Designing a minibinder for a Chromobacterium thioesterase domain-containing protein

Target sequence: MTETESALQLAEHSALAMLSQDRASASLGMELLEVAPGRARLRMRVRDDMLNGFQLCHGGLLCALADTAFAVACNSWGPRALGAAISMEYLLPARSGDCLLAEAECLHQGGQQGLYDVRVSNQRGEVLALLRGRSHRPAS

Starting binder sequence: DVGLDWILSYAIRRLRELDEEGGEDGRRRARRLLSSFLDLVLERFGEEAAIEAAAAILRERRERRQ

This is the structural model for those sequences.
């Protein structure tokens, strides 16, 4: 088994181990599409019970999707990582029935700190939101 | 269990994708995924869950090949 294949297997196992205990994301219908070192792709369909008072997907639920993608990506290296900070920019609304794709990508991973971007788009490829997350690896 | 159902759905989809890629690489990756997944299910959900997950995966593969 090559070093690349070992890294992919570790990322996949780490993601599944983490997500098997993530009841919140499961109950929201999130689906893991892909994971690799520093990368994750998740999908979520916008249901009617996710809508705010303006009949748009609740911004907190868009954030939950992006944050989950960030968590999978930063935990894909082996060491346990926690979210230390996130910031999110909402660009376009999500509507009932939309199929949302969250794509997390590592920008930089140091020994203790990591920086990630998450892009949330709909089934038409429109970018709805952007999250930047900073991760922290607890001292062992 | 919602967590088990979630990761089982992922495993079934990924195994299908690896079968479609085919070749020695696809088969090798599928065996590794199956082994890693069932080990996780056994550890977190117990032996009965792991047997049921394995059975579900095998049943899906048989139905797809036919």
């Amino acid at each position: 088994m090559t070093e690349t294949e070992s890294a992919l297997q570790l990322a996949e196992h780490s993601a599944l181990a983490m997500l098997s205990q993530d009841r919140a994301s499961a109950s929201l219908g999130m689906e893991l599409l892909e994971v690799a070192p520093g990368r994750a792709r998740l999908r979520m369909r916008v249901r009617d019970d996710m809508l705010n008072g303006f009949q748009l997907c609740h911004g907190g639920l868009l954030c939950a999707l992006a944050d989950t993608a960030f968590a999978v990506a930063c935990n894909s290296w082996g060491p346990r990582a926690l979210g230390a900070a996130i910031s999110m920019e909402y660009l376009l609304p999500a509507r009932s029935g939309d199929c949302l794709l969250a794509e997390a990508e590592c920008l930089h991973q140091g020994g203790q700190q990591g920086l990630y971007d998450v892009r949330v788009s709909n089934q038409r490829g429109e970018v709805l939101a952007l999250l930047r997350g900073r991760s922290h690896r607890p001292a062992s | 269990d919602v967590g088990l159902d979630w990761i089982l759905s992922y495993a079934i989809r990924r195994l299908r994708e690896l079968d479609e890629e085919g070749g020695e690489d696809g088969r090798r990756r599928a065996r590794r995924l199956l082994s890693s997944f069932l080990d996780l299910v056994l550890e977190r959900f117990g032996e009965e869950a792991a047997i049921e997950a394995a059975a579900a995966i095998l049943r899906e593969r048989r139905e797809r090949r036919q």

All structures and outcomes here are computed predictions rather than measurements, and real binding may differ.

1. Leu40, in the binder's second helix, rests against target Leu16 and Ala17. Would L40V disrupt binding? Result: No, it enhances predicted binding, and this variant becomes the incumbent, the best design so far and the basis for subsequent changes. Val40 keeps both contacts and adds target His13, while binder Ser36 gains a hydrogen bond to target Gln9. The shorter side chain may let the helices fit together better.

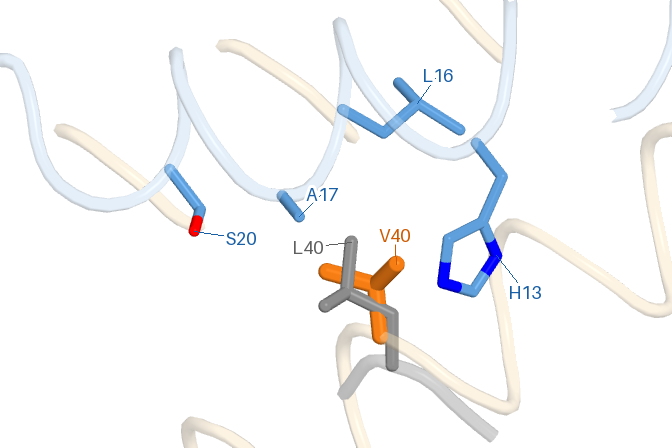
Binder change L40V (old side chain gray, new orange) with target His13, Leu16, Ala17 and Ser20 (blue). Each close-up shows one of several predicted models, with close polar atoms joined by dashes; the description keeps to bonds found in a majority of the models.

2. Gly3, in the binder's first helix, grazes target Leu19 and Ser20. What's the verdict on G3P? Result: Neutral. Predicted binding is about the same, so the incumbent stays. Pro3 meets target Ser20 and Arg23, and is probably tolerated because proline suits the start of a helix.

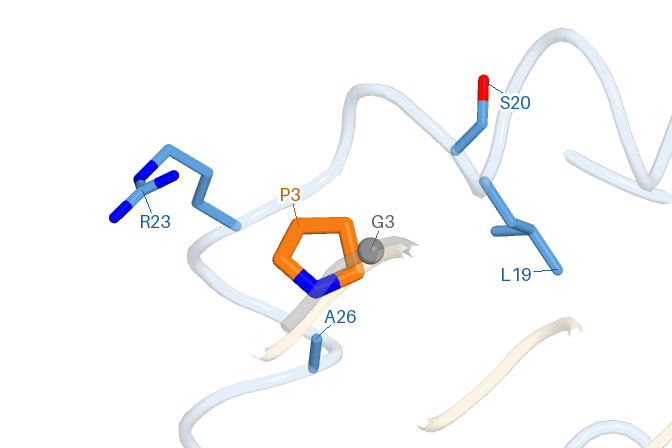
G3P with target Leu19, Ser20, Arg23 and Ala26.

3. The binder's Leu33, in the second helix, lies against target Glu12. Is it true that L33H would leave binding unaffected? Result: No, predicted binding drops, and leucine stays. His33 keeps the contact and adds a hydrogen bond to target Glu12, so the contacts do not explain the decline.

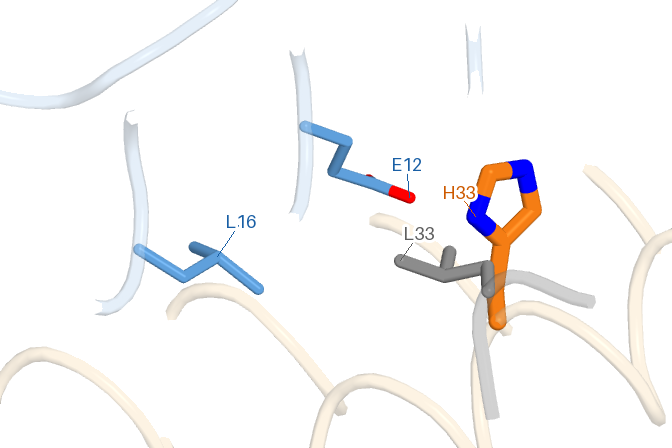
Binder L33H with target Glu12 and Leu16.

4. In the binder's first helix, Tyr10 hydrogen-bonds to target Glu12 and packs against it, Leu16 and Leu32. In the second, Phe45 touches target Ser20. Would Y10I with F45N disrupt binding? Result: Yes, severely in the prediction, and neither is kept. Ile10 reaches only target Glu31 and Leu32, Asn45 makes no lasting contact, and binder Asp1 loses its salt bridge to target Arg23. Removing both rings may loosen the interface, but this variant cannot separate their effects.

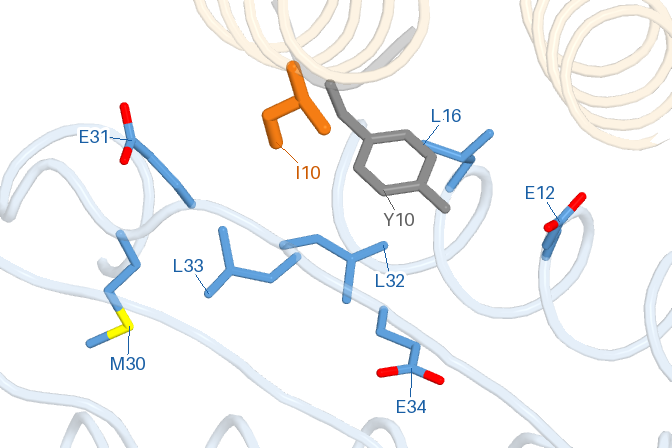
Y10I with target Glu12, Leu16, Glu31 and Leu32.

5. Asp1, at the binder's tip, forms a salt bridge with target Arg23, and Ile7, in the first helix, sits against target Leu16, Leu19 and Ser20. What's the verdict on D1Q with I7L? Result: Unfavourable, with weaker predicted binding, so both are dropped. Gln1 has no stable partner, and Leu7 loses target Leu19. The missing charge, the altered branching or both could be responsible.

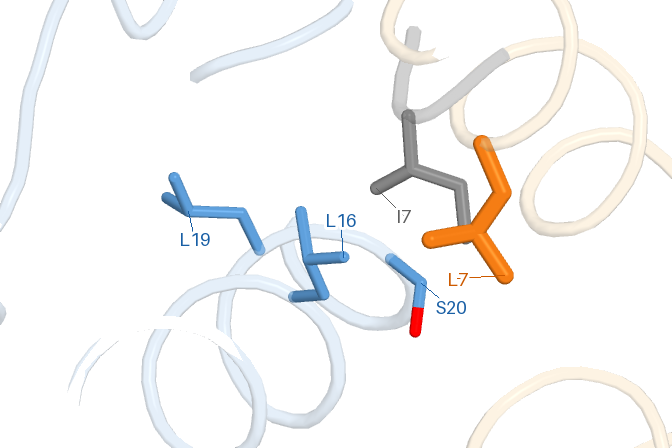
I7L with target Leu16, Leu19 and Ser20.

6. Is it true that L33G, which removes the binder side chain lying against target Glu12, would leave binding unaffected? Result: No, binding is expected to fall, and the incumbent stands. Gly33 holds no target contact, and binder Ile7 loses target Leu16. Since histidine also fares worse, leucine may help by supporting the binder's helix and hydrophobic core.

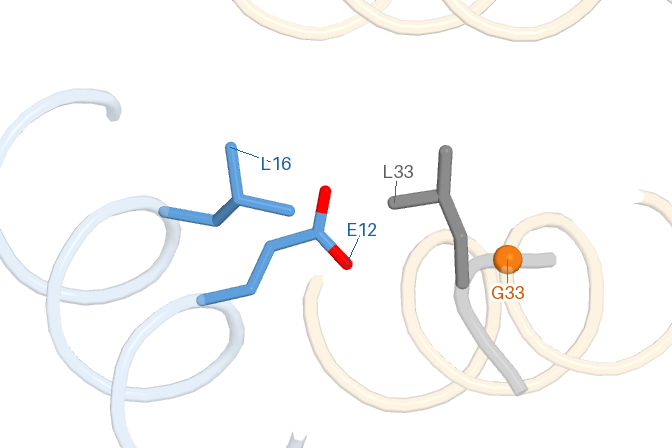
Binder L33G with target Glu12 and Leu16.

7. Binder Gly3 only brushes target Leu19 and Ser20. Would G3Y disrupt binding? Result: Yes, modelled binding is far weaker, and glycine stays. Tyr3 hydrogen-bonds to target Arg23 and packs against it and Ala26, but binder Asp1 loses its salt bridge. The bulky ring may displace that pairing where the compact proline does not.

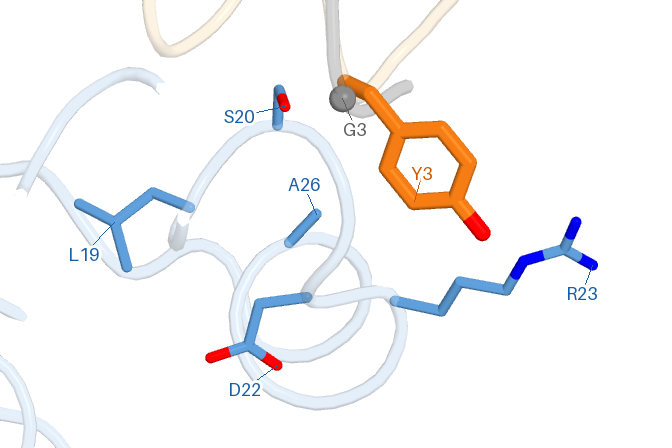
G3Y with target Leu19, Ser20, Arg23 and Ala26.

8. Trp6, in the binder's first helix, covers target Leu19, Asp22, Ser25, Ala26 and Met30, and hydrogen-bonds to the Met30 backbone. What's the verdict on W6M? Result: Favourable. Predicted binding improves, and this variant becomes the incumbent. Met6 retains just the hydrophobic partners, target Leu19, Ala26 and Met30. A flexible nonpolar chain probably fits this patch better than a large rigid ring.

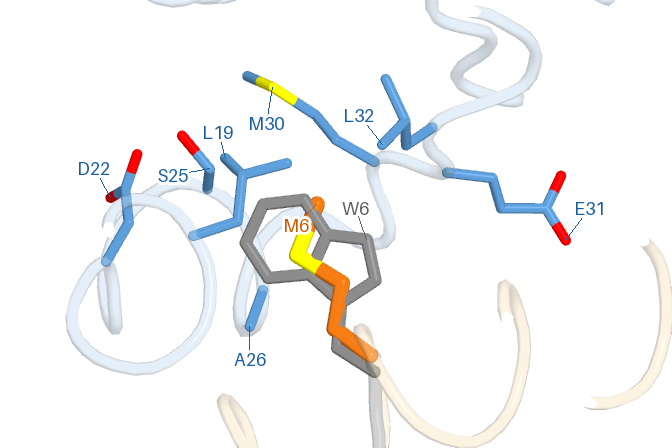
W6M with target Leu19, Asp22, Ser25, Ala26 and Met30.

9. Binder Tyr10 spans target Glu12, Leu16 and Leu32. Is it true that Y10I alone would leave binding unaffected? Result: No, computed binding drops, and tyrosine stays. Ile10 touches only target Leu32, suggesting that it is too short to bridge the site. The larger drop in variant 4 hints that F45N also carries a cost, although the incumbent differs between the two comparisons.

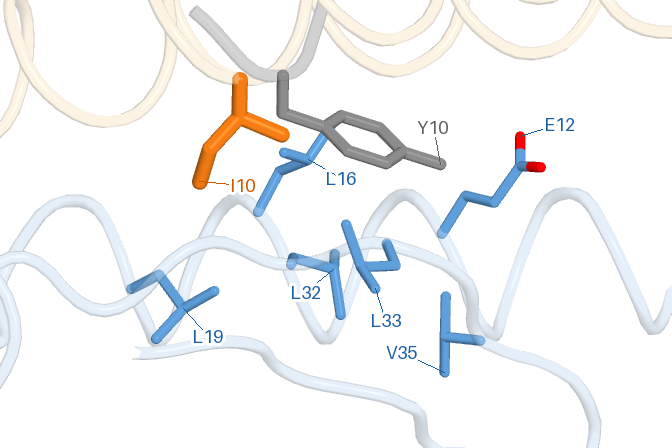
Y10I with target Glu12, Leu16, Leu19 and Leu32.

10. In the binder's second helix, Arg32 now lies against target Met1 and Gln9, and Arg44 against target Gln21. Would R32A with R44Q disrupt binding? Result: No, the pair enhances predicted binding, and both join the incumbent. Ala32 touches target Gln9 and hydrogen-bonds to it through its own backbone. Gln44 hydrogen-bonds to target Ser20, Gln21 and the Ala17 backbone. An amide both donates and accepts hydrogen bonds, which may suit this polar patch, but neither change can be credited alone.

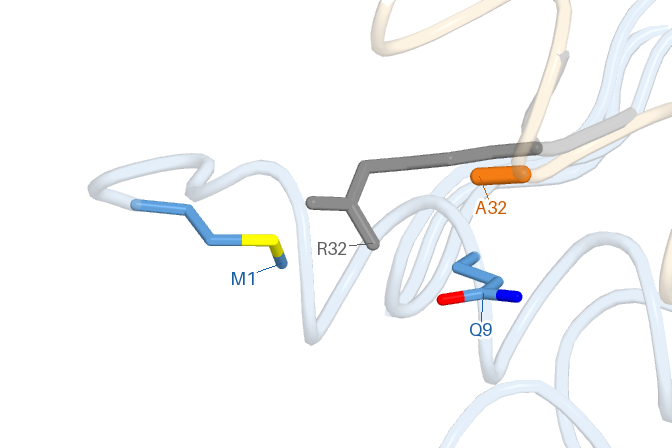
R32A with target Met1 and Gln9.

11. In this incumbent, binder Gly3 skims target Leu19, Ser20 and Ala26. What's the verdict on G3P here? Result: Neutral. Expected binding hardly moves, and the change is not kept. Pro3 rests against target Ser20, Arg23 and Ala26, but this extra surface contact apparently adds little.

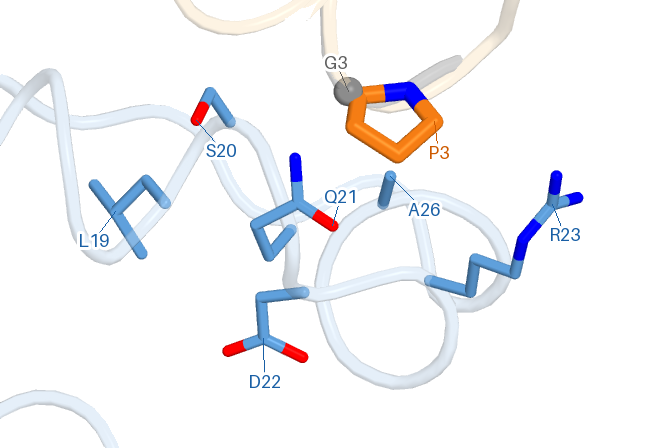
G3P with target Leu19, Ser20, Gln21, Arg23 and Ala26.

12. Binder Gly3 has those same faint contacts, and Arg29, in the second helix, just reaches target Glu5. Is it true that G3P with R29L would leave binding unaffected? Result: Yes, essentially unaffected in the prediction, so the incumbent stays. Pro3 packs as before and Leu29 meets target Glu5. Losses elsewhere, including the hydrogen bond from binder Ser36 to target Gln9, may offset these gains.

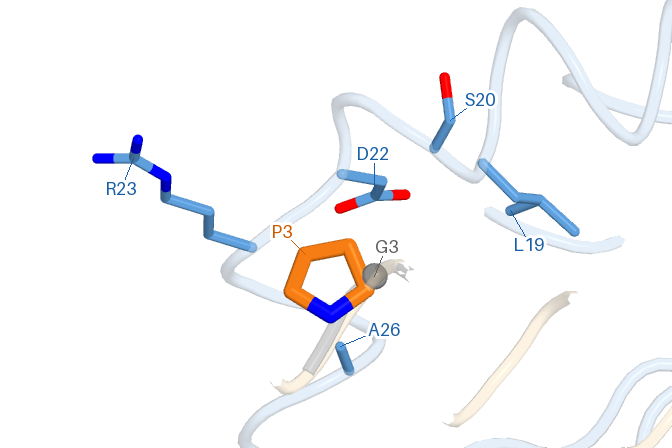
G3P with target Leu19, Ser20, Asp22, Arg23 and Ala26.

13. Asp25, in the binder's second helix, sits near another negative charge, target Glu5. Would D25E disrupt binding? Result: No, modelled binding looks undisturbed, and aspartate stays. Glu25 puts the same charge near the same neighbour, so any repulsion presumably persists.

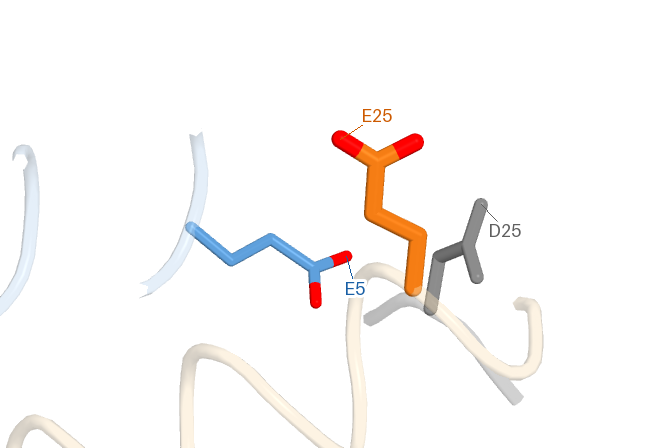
D25E with target Glu5.

14. Binder Tyr10 hydrogen-bonds to target Glu12 while lying against it, Leu16 and Leu32. What's the verdict on Y10F? Result: Neutral. Predicted binding is much the same, and the incumbent remains. Phe10 gives up target Glu12 and packs against target Leu16, Leu32 and Leu33. Set beside the isoleucine result, this suggests that the aromatic ring matters more than the hydroxyl.

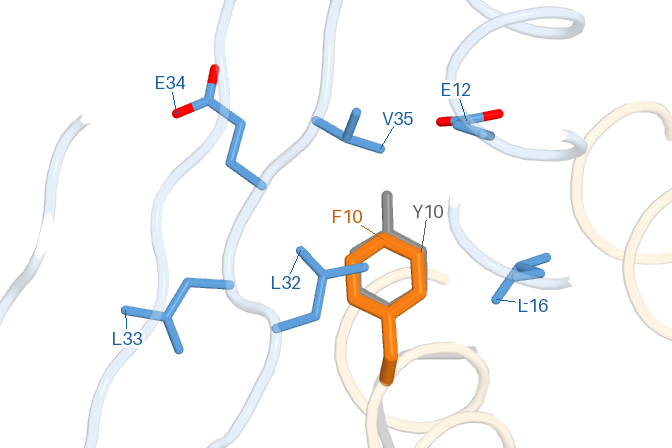
Y10F with target Glu12, Leu16, Leu32 and Leu33.

15. Val2 begins the binder's first helix and touches target Arg23 and Ala26. Is it true that V2P would leave binding unaffected? Result: Yes, computed binding is about level, and valine stays. Pro2 keeps only target Ala26, so the other contact seems dispensable at this position.

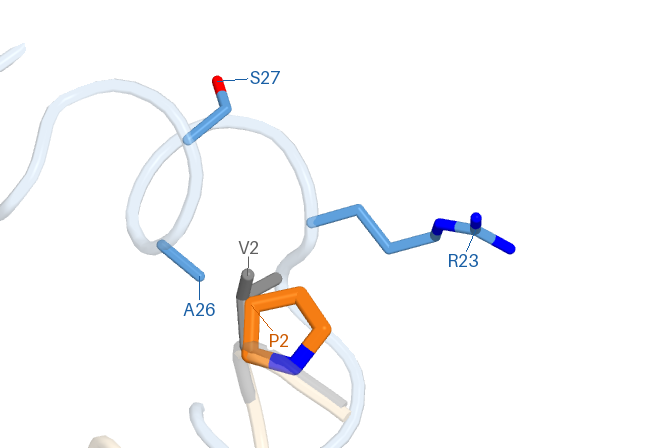
V2P with target Arg23, Ala26 and Ser27.

16. Asp5, in the binder's first helix, has no regular target partner, while binder Tyr10 engages target Glu12, Leu16 and Leu32. Would D5R with Y10F disrupt binding? Result: No, predicted binding holds steady, and neither change is adopted. Phe10 again meets target Leu16, Leu32 and Leu33. Arg5 finds no lasting contact, which may be why reversing the charge matters little.

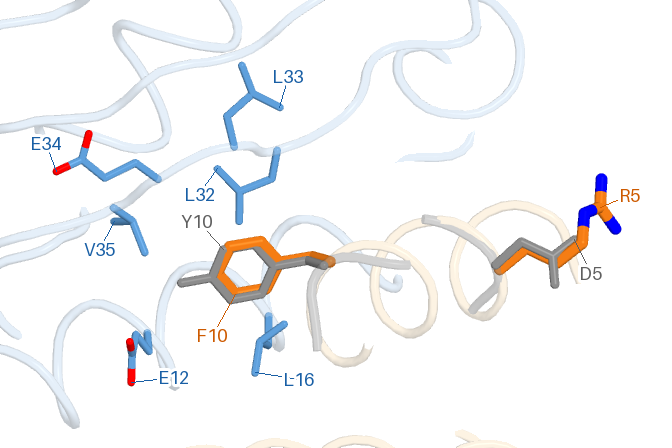
Y10F and D5R with target Glu12, Leu16, Leu32 and Leu33.

17. Binder Arg29 makes only glancing contact with target Glu5. What's the verdict on R29L alone? Result: Neutral. Binding is expected to stay about the same, and arginine remains. Leu29 settles against target Glu5 and Leu8, but packing at this edge of the site seems to bring no net benefit.

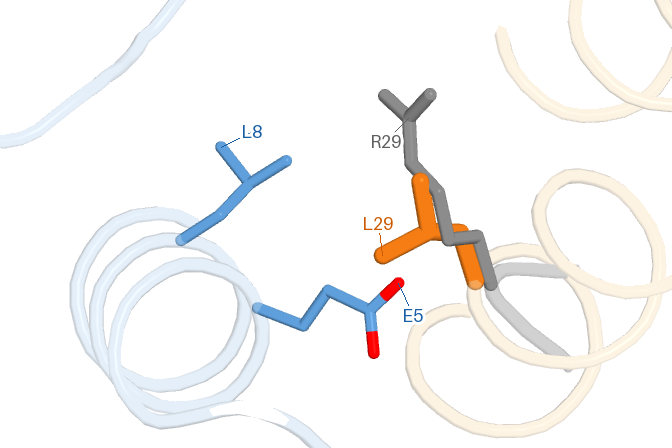
R29L with target Glu5 and Leu8.

18. Leu4, in the binder's first helix, scarcely reaches target Ser20. Is it true that L4K would leave binding unaffected? Result: Yes, the prediction is essentially unchanged, and the incumbent stands. Lys4 is just as loosely engaged, so its charge probably stays in the solvent.

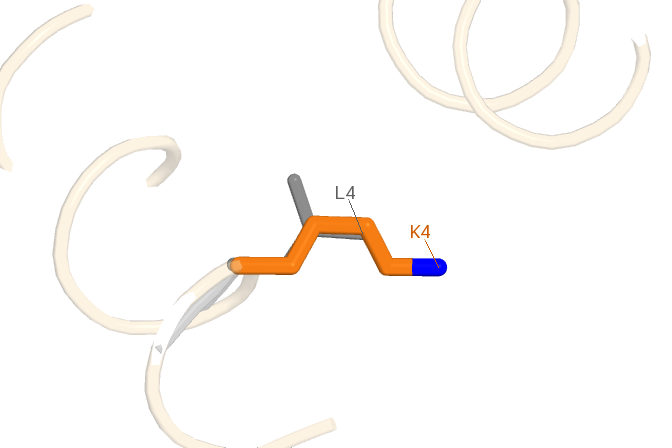
L4K, with no target residue close enough to be drawn.

19. Would L4R, replacing the same binder leucine at the fringe of target Ser20, disrupt binding? Result: No, modelled binding looks undisturbed, and leucine stays. Arg4 also only grazes that serine, supporting the view that this position contributes little to the interface.

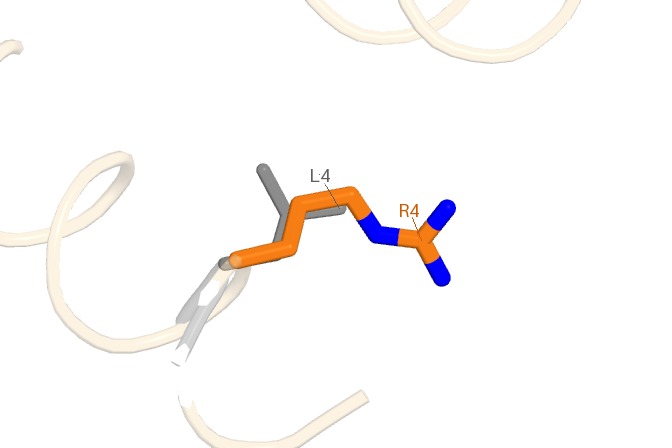
L4R, with no target residue near enough to appear.

The best design overall is variant 10, which carries W6M, R32A, L40V and R44Q. It is predicted to bind far better than the starting design, and its interface is modelled with confidence.

Final binder sequence: DVGLDMILSYAIRRLRELDEEGGEDGRRRARALLSSFLDVVLEQFGEEAAIEAAAAILRERRERRQ

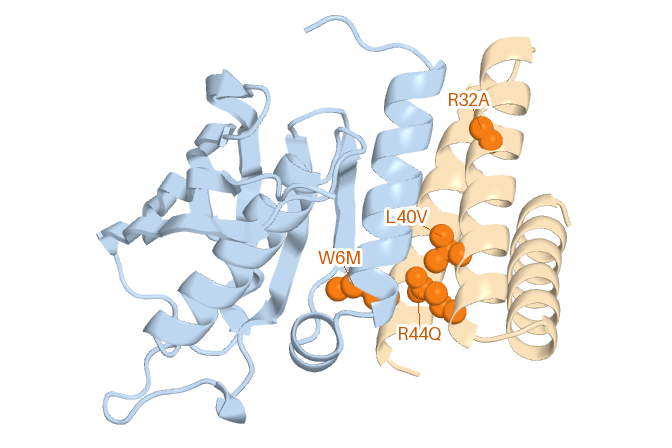
The final complex, with the target pale blue, the binder pale orange and the side chains that differ from the start as orange spheres.

On the binder's first helix, the predictions favour a nonpolar face of well-fitted side chains. Position 6 prefers methionine to tryptophan against target Leu19, Ala26 and Met30. Ile7 covers target Leu16, Leu19 and Ser20, and position 10 calls for an aromatic ring, tyrosine or phenylalanine, across target Leu16 and Leu32. Flanking this face, binder Arg13 hydrogen-bonds to the backbone of target Leu33, and binder Asp1 pairs with target Arg23. Every variant that loses this salt bridge fares worse, though its contribution is never isolated.

On the second helix, they favour leucine at position 33 and a compact valine at 40, the latter against target His13, Leu16 and Ala17. Ala32 and Gln44 are favoured as a pair, the first facing target Gln9 and the second target Ser20 and Gln21. The best design also keeps binder Arg28 paired with target Glu5, binder Ser36 bonded to target Gln9, and binder Phe45 against target Ser20.

The changes tried at binder positions 2, 4, 5, 25 and 29 make little predicted difference, and added contacts alone are no assurance of a gain. The predictions argue against bulky tyrosine at position 3, isoleucine at 10 with or without F45N, glycine or histidine at 33, and D1Q combined with I7L.